# Designing an antibody Fv against a YlxR domain-containing protein

The target is a YlxR domain-containing protein from Bacillota: MKEKPLRLDCVNNIRKEKDSLLRIVLTPSGTVEVDPTGKMNGRGAYLTPDTQTLEKAIKTKRLEKTLGVVIDEKVYQKIRRYLVD

The starting Fv, with heavy (H:) and light (L:) chains each numbered sequentially: VH: QVQLQQSGAELVKPGASVKLSCKASGYTFTSHDMQWVKQRPGQGLEWIGEIYPGNGDTNYNQKFKGKATLTVDTSSSTAYMQLSSLTSEDSAVYYCANLKTPAAYWGQGTTLTVSS VL: DVVMTQTPLSLPVSLGDQASISCRSSQSLKPKLAARLLHWYLQKPGQSPKLLIYKASNRASGVPDRFSGSGSGTDFTLKISRVEAEDLGVYFCSQRSIDAITFGGGTKLEIK

The predicted pose of the binder on its target:
């Protein structure tokens, strides 16, 4: 695989290689999950896994707007544990 | 300079509890998870769990649920781990650590000996 | 649960040899994310572990350039181009998962 698909970082509104982004999924059962494999069923949103992006996501609620649901603080704490900066 | 200063060696009897401490300095304590790691003599590293001091949220290795309890005191920048119902299997060196890259910091370790 | 498998468990070397240590993860993260969550530590005798390589390939501050890391996906490698006496100790990989940080079992680098 020489080419990598791009996805929108919904928080920073910029397209990046999918492999560099963290996927957050709204599952068919209605739960919001952190999906570091990219293989979970559901509607996905992507963000750059760094501190600045997470803080912006919390402040602006961009993940909630993108997924169409309220996101529990526990999910944001799980995202924090995947930050790579 | 970042430092994680751990409490001194403990010698305890089976069935007791012990509370180990880890005082952090040199970084914003409330902004980083604190990790706890077990190392038995001649053995590898075993992750116990983590606590985020900013909100007290914990995440435990399933193997240590019921054994370890993680807390923090943000006013003193100190993390604590209580180990309950001690057995000889709990004899080990215990580390606190801040494992965030690009730098990771480990405490010096606390030796716990559980002796009947 | 995620398992990190390190090989070999013991690596006897002569000073000046090249050494190679493998770490394999049981979780199938996206290749770049997997690499960004994969780190290597060295624990010298009587000391706490210290960060050696972070995000699969970046040397921590003060780490000599004879250390290099590579890999993505599930397979990662640490190489030492010429082993020196100060390199002896136990090497551990680690990787973040959803519910845990998992360490490899360790590789003891020792003089044969």
């Amino acid at each position: 695989m020489k080419e990598k698909p791009l996805r929108l970082d919904c928080v920073n509104n910029i397209r990046k290689e999918k492999d560099s982004l963290l996927r957050i999924v709204l599952t068919p059962s209605g739960t919001v999950e952190v999906d570091p494999t990219g293989k979970m069923n559901g509607r996905g949103a992507y963000l750059t896994p760094d501190t600045q992006t997470l803080e912006k996501a919390i402040k602006t609620k961009r993940l909630e707007k993108t997924l169409g649901v309220v996101i529990d603080e526990k999910v944001y704490q799980k995202i924090r544990r995947y930050l790579v900066d | 300079q970042v430092q994680l200063q751990q409490s001194g060696a403990e010698l305890v009897k089976p069935g007791a509890s012990v509370k180990l401490s880890c005082k952090a300095s040199g970084y914003t304590f409330t902004s980083h998870d604190m990790q706890w790691v077990k190392q038995r003599p001649g053995q590898g590293l075993e992750w116990i769990g983590e606590i985020y001091p900013g909100n007290g949220d914990t995440n435990y290795n399933q193997k240590f649920k019921g054994k370890a309890t993680l807390t923090v005191d943000t006013s003193s920048s100190t993390a604590y781990m209580q180990l309950s119902s001690l057995t000889s299997e709990d004899s080990a060196v215990y580390y606190c650590a801040n494992l965030k890259t690009p730098a990771a910091y480990w405490g010096q370790g606390t030796t716990l000996t559980v002796s009947s | 649960d995620v398992v990190m498998t390190q090989t070999p468990l013991s690596l006897p070397v002569s000073l000046g040899d090249q050494a190679s240590i493998s770490c394999r993860s049981s979780q199938s993260l996206k290749p770049k994310l997997a690499a960004r969550l994969l780190h290597w530590y060295l624990q010298k005798p009587g000391q706490s572990p210290k960060l050696l390589i972070y995000k699969a390939s970046n040397r921590a501050s003060g780490v000599p350039d004879r250390f290099s890391g590579s890999g993505s996906g599930t397979d990662f490698t640490l190489k030492i181009s010429r082993v020196e006496a100060e390199d002896l100790g136990v090497y551990f990989c680690s990787q973040r998962s959803i519910d845990a940080i998992t360490f490899g079992g360790g590789t003891k680098l020792e003089i044969k």

All structures and effects on binding described here come from computer prediction, not from laboratory tests.

## The light-chain loops

Hypothetically, would L:proline 31 to serine with L:arginine 36 to lysine make the starting design worse or better at binding?

Prediction: Better, and this design becomes the reference. L:Ser31 only grazes the target's Asp19, as proline did. L:Lys36 keeps arginine's packing against the target's Val84 but gives up its hydrogen bond to the Ser20 backbone. These contacts do not explain the gain.

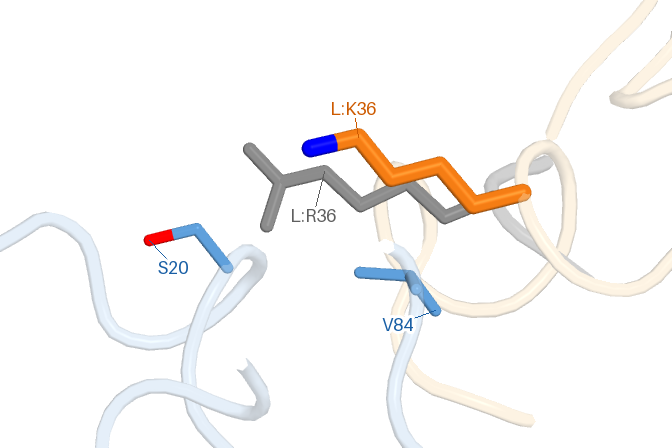
L:arginine 36 to lysine near Ser20 and Val84, with the old side chain gray, the new one orange and target residues blue. Only one of the repeated predictions is pictured each time, with dashes for its possible hydrogen bonds; the text goes by what most predictions agree on, which may be fewer bonds.

Are L:serine 31 to isoleucine and L:arginine 96 to glutamine likely to hurt the interaction?

Prediction: Yes, badly. In the reference, L:Arg96 lies against the target's Arg81 and Tyr82 and hydrogen-bonds to the Arg81 backbone, despite their like charges. The edited Fv has no reliably modelled placement, so its contacts cannot be read, and neither edit can be singled out.

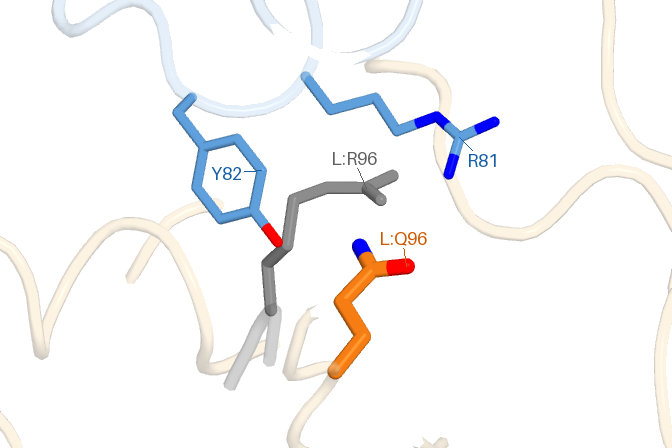
L:arginine 96 to glutamine, with the target's Arg81 and Tyr82.

Is L:lysine 30 to asparagine an improvement over the reference?

Prediction: Yes, and it becomes the new reference. Lysine rested on the target's Lys18 and Asp19. L:Asn30 keeps the Asp19 contact, hydrogen-bonds to the Leu21 backbone and pairs its own backbone with that of Pro36. A short, neutral amide probably suits this stretch of exposed backbone, and it removes a positive charge from beside Lys18.

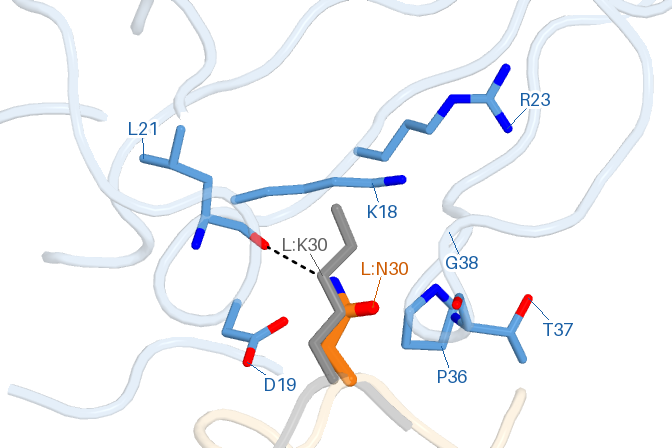
L:lysine 30 to asparagine among target residues including Lys18, Asp19, Leu21 and Pro36.

## Around the target's Arg81, Asp19 and Val84

For binding, is H:glutamate 50 to glycine with L:isoleucine 98 to lysine an upgrade or a downgrade?

Prediction: A large downgrade. Glycine erases the salt bridge and packing between H:Glu50 and the target's Arg81, and H:Asp33 loses its hold on that arginine too. L:Lys98 retains a backbone hydrogen bond to Tyr82 but not isoleucine's contact with Pro36. The lost charge pairing is a plausible cause, though either edit may contribute.

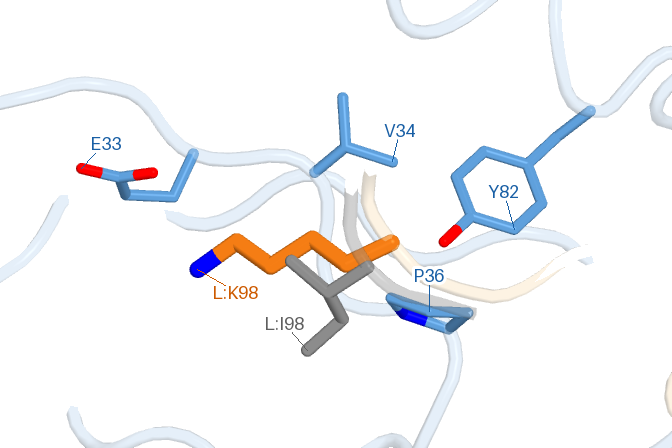
L:isoleucine 98 to lysine, with the target's Glu33, Val34, Pro36 and Tyr82.

Is binding diminished by L:serine 31 to proline?

Prediction: No, it is about the same, and the reference stays. Both residues merely brush the target's Asp19. Since restoring proline matters so little, L:Lys36 looks the likelier source of the first design's gain.

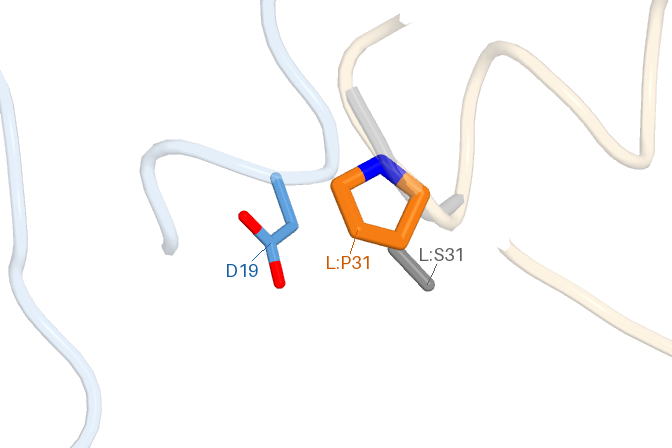
L:serine 31 to proline beside the target's Asp19.

Would L:lysine 36 to arginine make this binder worse or better?

Prediction: Much worse. Both side chains lie against the target's Val84, but with arginine, nearby L:Leu33 loses a backbone hydrogen bond with Asp19. The charge is unchanged, so the bulkier guanidinium group may be unsettling the loop, although the contacts hardly account for so large a drop.

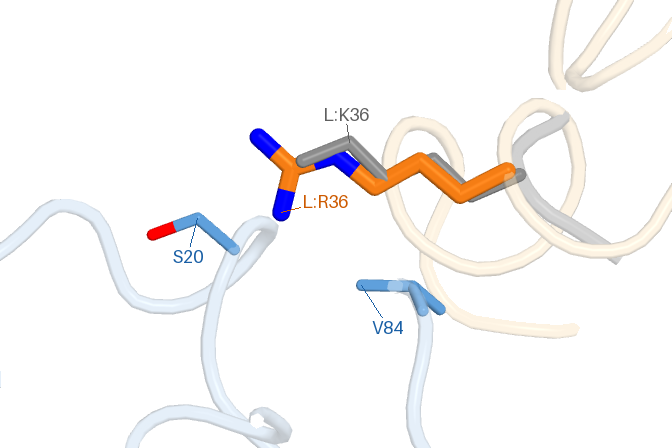
L:lysine 36 to arginine, with the target's Ser20 and Val84.

Is L:leucine 37 to valine likely to hurt the interaction?

Prediction: Yes, it likely does. Leucine spans the target's Tyr82 and Val84, whereas the shorter valine reaches only Tyr82. L:Arg96 also loses its hydrogen bond to the Arg81 backbone, and a new bond from H:Thr58 to Lys74 does not compensate. This hydrophobic patch appears to need leucine's reach.

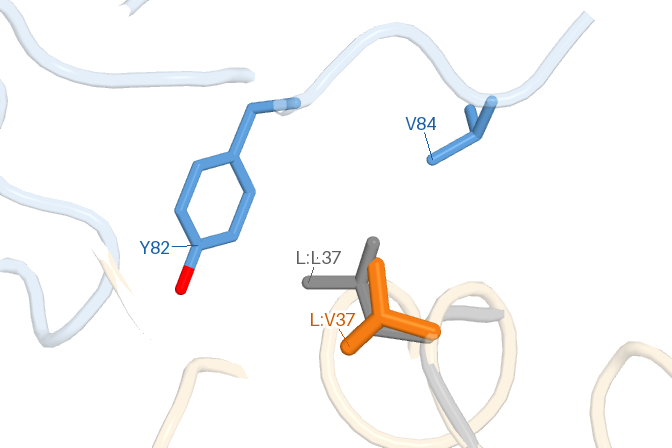
L:leucine 37 to valine, with the target's Tyr82 and Val84.

Does H:tyrosine 52 to tryptophan with L:arginine 96 to tryptophan improve on the reference?

Prediction: No, it is a long step backward. H:Trp52 trades tyrosine's contact with the target's Arg80 for Lys74, Gln77, Lys78 and Arg81. L:Trp96 still touches Arg81, but loses Tyr82 and the backbone hydrogen bond. Meanwhile H:Asp33 and H:Glu50 stop packing against Arg81, suggesting that the added bulk disturbs the fit around it.

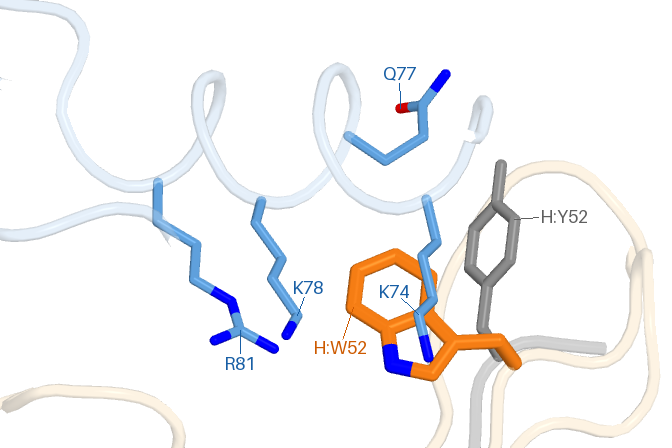
H:tyrosine 52 to tryptophan near the target's Lys74, Gln77, Lys78 and Arg81, with the old binder overlaid on the new pose.

## The edges of the interface

Is L:serine 31 to proline with L:leucine 38 to phenylalanine an upgrade or a downgrade?

Prediction: An upgrade, and both edits enter the reference. L:Pro31 now settles against the target's Asp19, and L:Ile98 gains contact with Thr37. Position L:38 makes no lasting target contact with either side chain. Because proline alone changed little, phenylalanine probably helps indirectly, perhaps by supporting the loop together with proline.

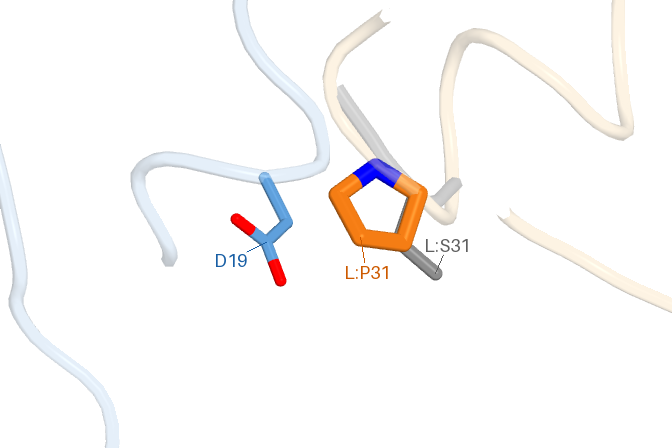
L:serine 31 to proline next to the target's Asp19.

Does H:glycine 56 to serine diminish binding?

Prediction: No, binding is essentially unchanged, and the reference keeps glycine. Neither residue in this CDR-H2 position engages the target consistently, so the added hydroxyl apparently finds no partner there.

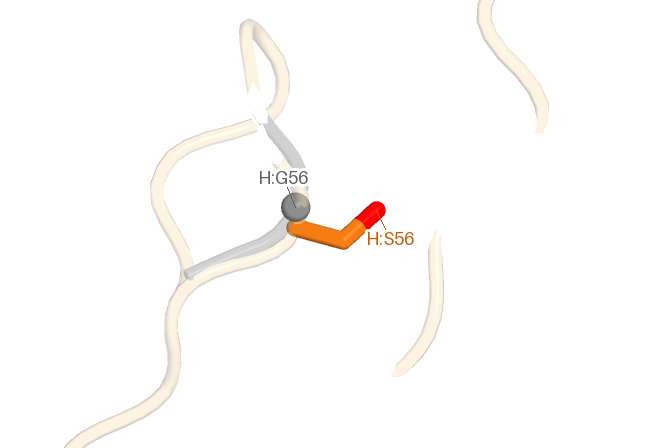
H:glycine 56 to serine, with no target residue near enough to be drawn.

Would H:threonine 101 to valine with L:isoleucine 98 to asparagine make binding worse or better?

Prediction: Better, and this becomes the reference. Position H:101, in CDR-H3, has no stable target contact before or after. L:Asn98 gives up isoleucine's packing on the target's Pro36 and Thr37, while its backbone hydrogen-bonds to Tyr82. Elsewhere, H:Asp33 gains a salt bridge to Arg80 and L:Asp99 meets Lys78, though some other contacts fade. A closer fit to the basic helix carrying these residues may explain the gain, but the edits' shares are unknown.

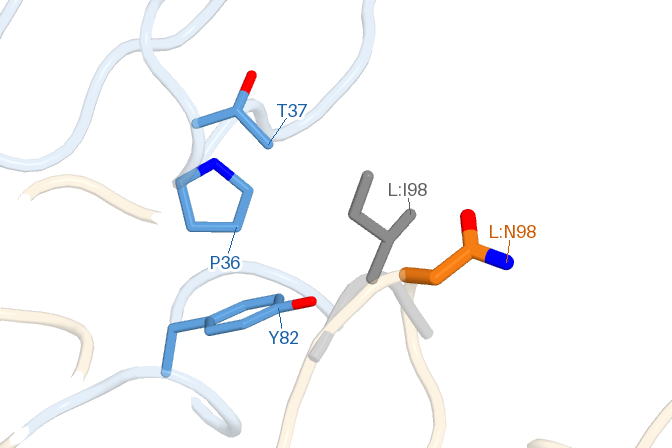
L:isoleucine 98 to asparagine, with the target's Pro36, Thr37 and Tyr82.

## CDR-H2 and the target's basic helix

Are H:aspartate 57 to histidine and L:leucine 37 to isoleucine likely to hurt the interaction?

Prediction: Yes, severely. H:Asp57 forms salt bridges with the target's Lys74 and Arg81. Histidine stays against the helix but forms neither. L:Ile37 touches Tyr82 and misses Val84, just as valine did, so leucine's shape may matter as well as its size. Both losses could contribute.

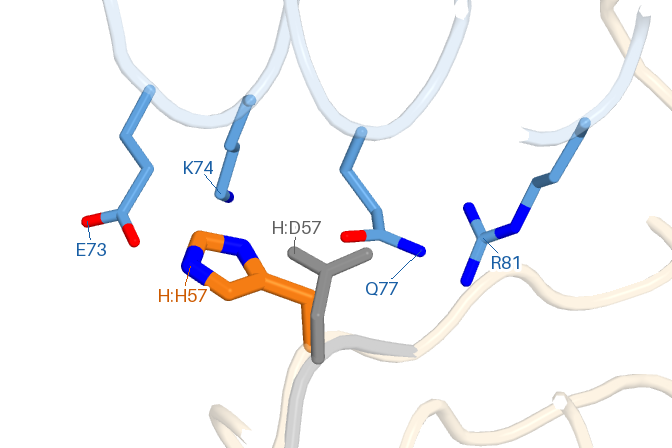
H:aspartate 57 to histidine, with the target's Glu73, Lys74, Gln77 and Arg81.

Is H:asparagine 55 to arginine with L:leucine 29 to glycine an improvement over the reference?

Prediction: No, it is a step backward. H:Arg55 forms a salt bridge with the target's Glu73, which asparagine only skimmed. However, L:Gly29 lacks the side chain that covered Pro36, and H:Asp57 and H:Thr58 lose backbone hydrogen bonds to the helix. The new charge pair seems not to offset these losses.

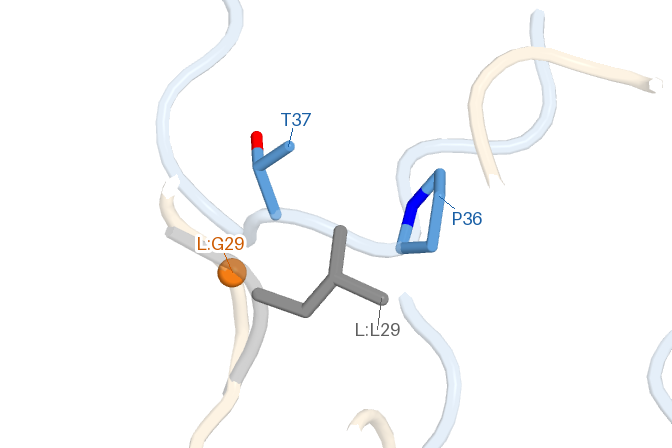
L:leucine 29 to glycine, with the target's Pro36 and Thr37.

Is H:tyrosine 52 to alanine with H:aspartate 57 to glutamate an upgrade or a downgrade?

Prediction: A steep downgrade. Alanine cannot replace the ring that lay against the target's Arg80. H:Glu57 keeps the negative charge and the Gln77 contact, yet loses both salt bridges, to Lys74 and Arg81. The acid's exact placement may matter, though the missing ring could also shift the loop.

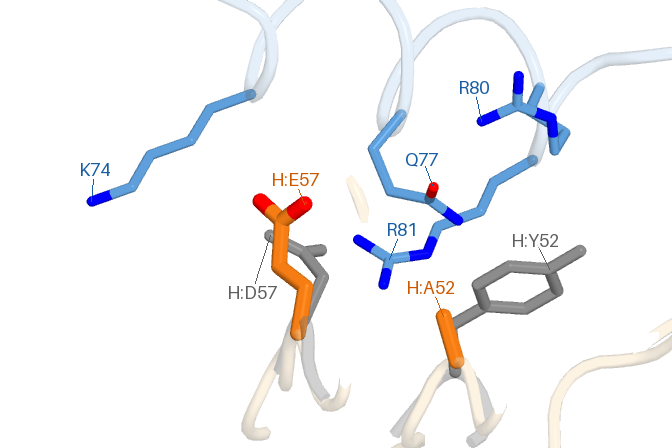
H:aspartate 57 to glutamate and H:tyrosine 52 to alanine, with the target's Lys74, Gln77, Arg80 and Arg81.

Is binding diminished by H:glutamate 50 to glutamine?

Prediction: Yes, greatly. Glutamine is nearly the same shape but neutral, and has only marginal contact with the target's Arg81 where glutamate made a salt bridge. The bridges from H:Asp33 to Arg81 and from H:Asp57 to Lys74 vanish too. This single edit suggests that the charge at H:50 holds a wider network in place.

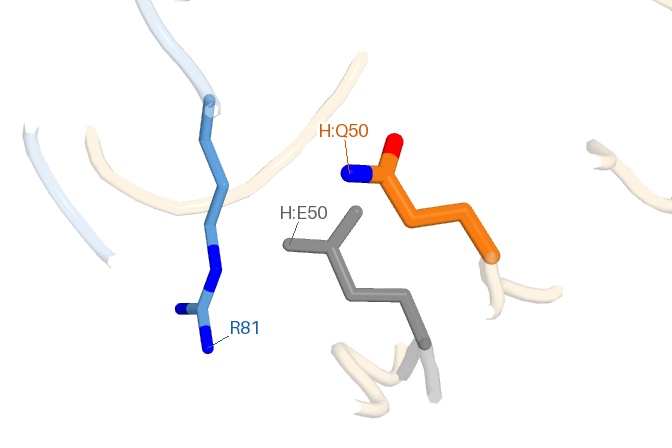
H:glutamate 50 to glutamine beside the target's Arg81.

Would H:tyrosine 52 to leucine with L:arginine 96 to lysine make this binder worse or better?

Prediction: Worse. H:Leu52 still meets the target's Arg80, and L:Lys96 still meets Arg81 and Tyr82. But arginine's hydrogen bond to the Arg81 backbone is gone, as is the packing of H:Asp33 against Arg81. Keeping the same neighbours is apparently not enough, though the responsible edit is uncertain.

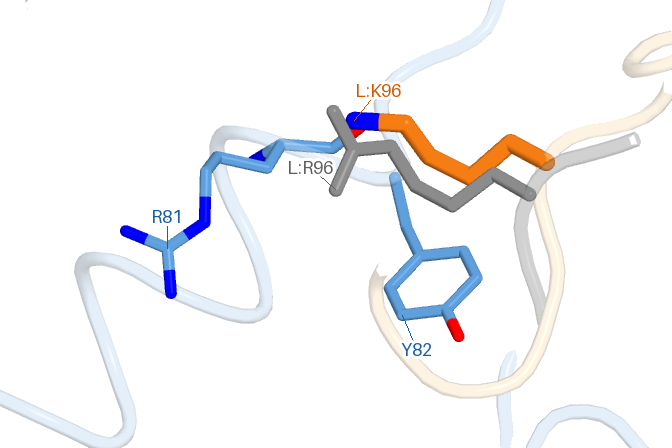
L:arginine 96 to lysine, with the target's Arg81 and Tyr82.

Is H:glutamate 50 to arginine likely to hurt the interaction?

Prediction: Yes, badly. A positive charge now sits beside the target's Arg81 in place of a salt bridge. L:Asp99 picks up a bridge to Arg81, but H:Asp33 loses its bridge to Arg80 and H:Asp57 its bridge to Lys74. As with glycine and glutamine, the missing acid is the likely problem, here with repulsion added.

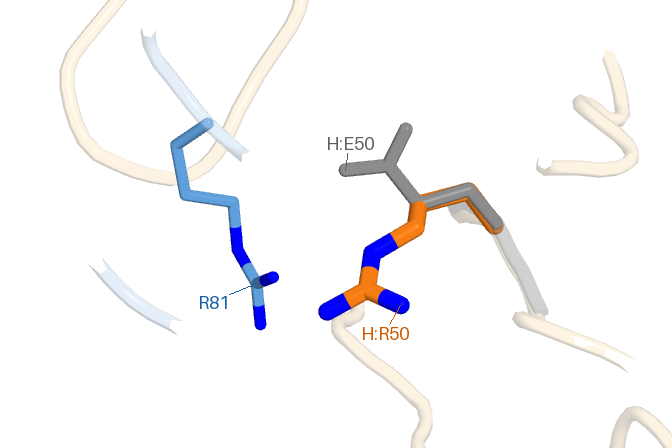
H:glutamate 50 to arginine near the target's Arg81, with the old binder overlaid on the new pose.

## What this target wants

The best design is the last reference: VH: QVQLQQSGAELVKPGASVKLSCKASGYTFTSHDMQWVKQRPGQGLEWIGEIYPGNGDTNYNQKFKGKATLTVDTSSSTAYMQLSSLTSEDSAVYYCANLKVPAAYWGQGTTLTVSS VL: DVVMTQTPLSLPVSLGDQASISCRSSQSLNPKLAAKLFHWYLQKPGQSPKLLIYKASNRASGVPDRFSGSGSGTDFTLKISRVEAEDLGVYFCSQRSNDAITFGGGTKLEIK

It differs from the start by H:Val101, L:Asn30, L:Lys36, L:Phe38 and L:Asn98, with L:Pro31 restored. Its interface is modelled with confidence, and it is predicted to bind far better than the starting Fv.

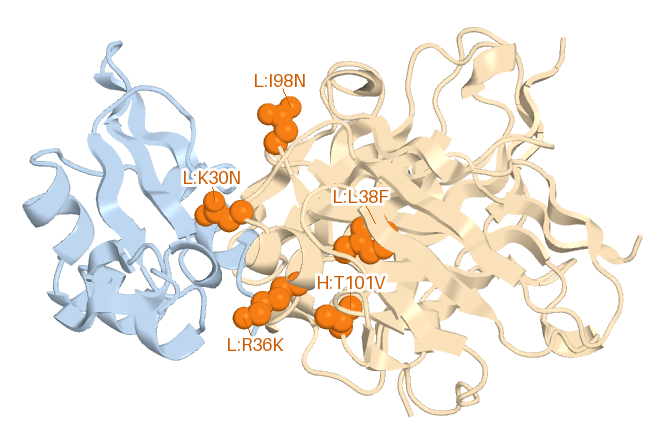
The whole final complex, with the target pale blue, the binder pale orange and side chains that differ from the start as orange spheres.

Above all, the predictions favor acids facing the target's basic helix. H:Asp33, H:Glu50 and H:Asp57 converge on Arg81, with further salt bridges to Arg80 and Lys74, while L:Asp99 pairs with Lys78. The evidence is firmest for H:Glu50. H:Tyr52 and L:Arg96 also seem worth keeping, although neither was changed alone.

On the light chain, the predictions favor leucine at L:37 to span Tyr82 and Val84, lysine at L:36, and a small amide at L:30 near the target's backbone. L:Leu29 and L:Leu33 cover Pro36, and L:Lys32 pairs with Glu17. L:Phe38, H:Val101 and L:Asn98 belong to improved designs, but only as parts of paired edits.

The predictions weigh against neutralizing or reversing the charge at H:50, arginine at L:36, and beta-branched residues at L:37. They also discourage crowding Arg81 with large rings, or gaining a peripheral contact at the cost of that central network.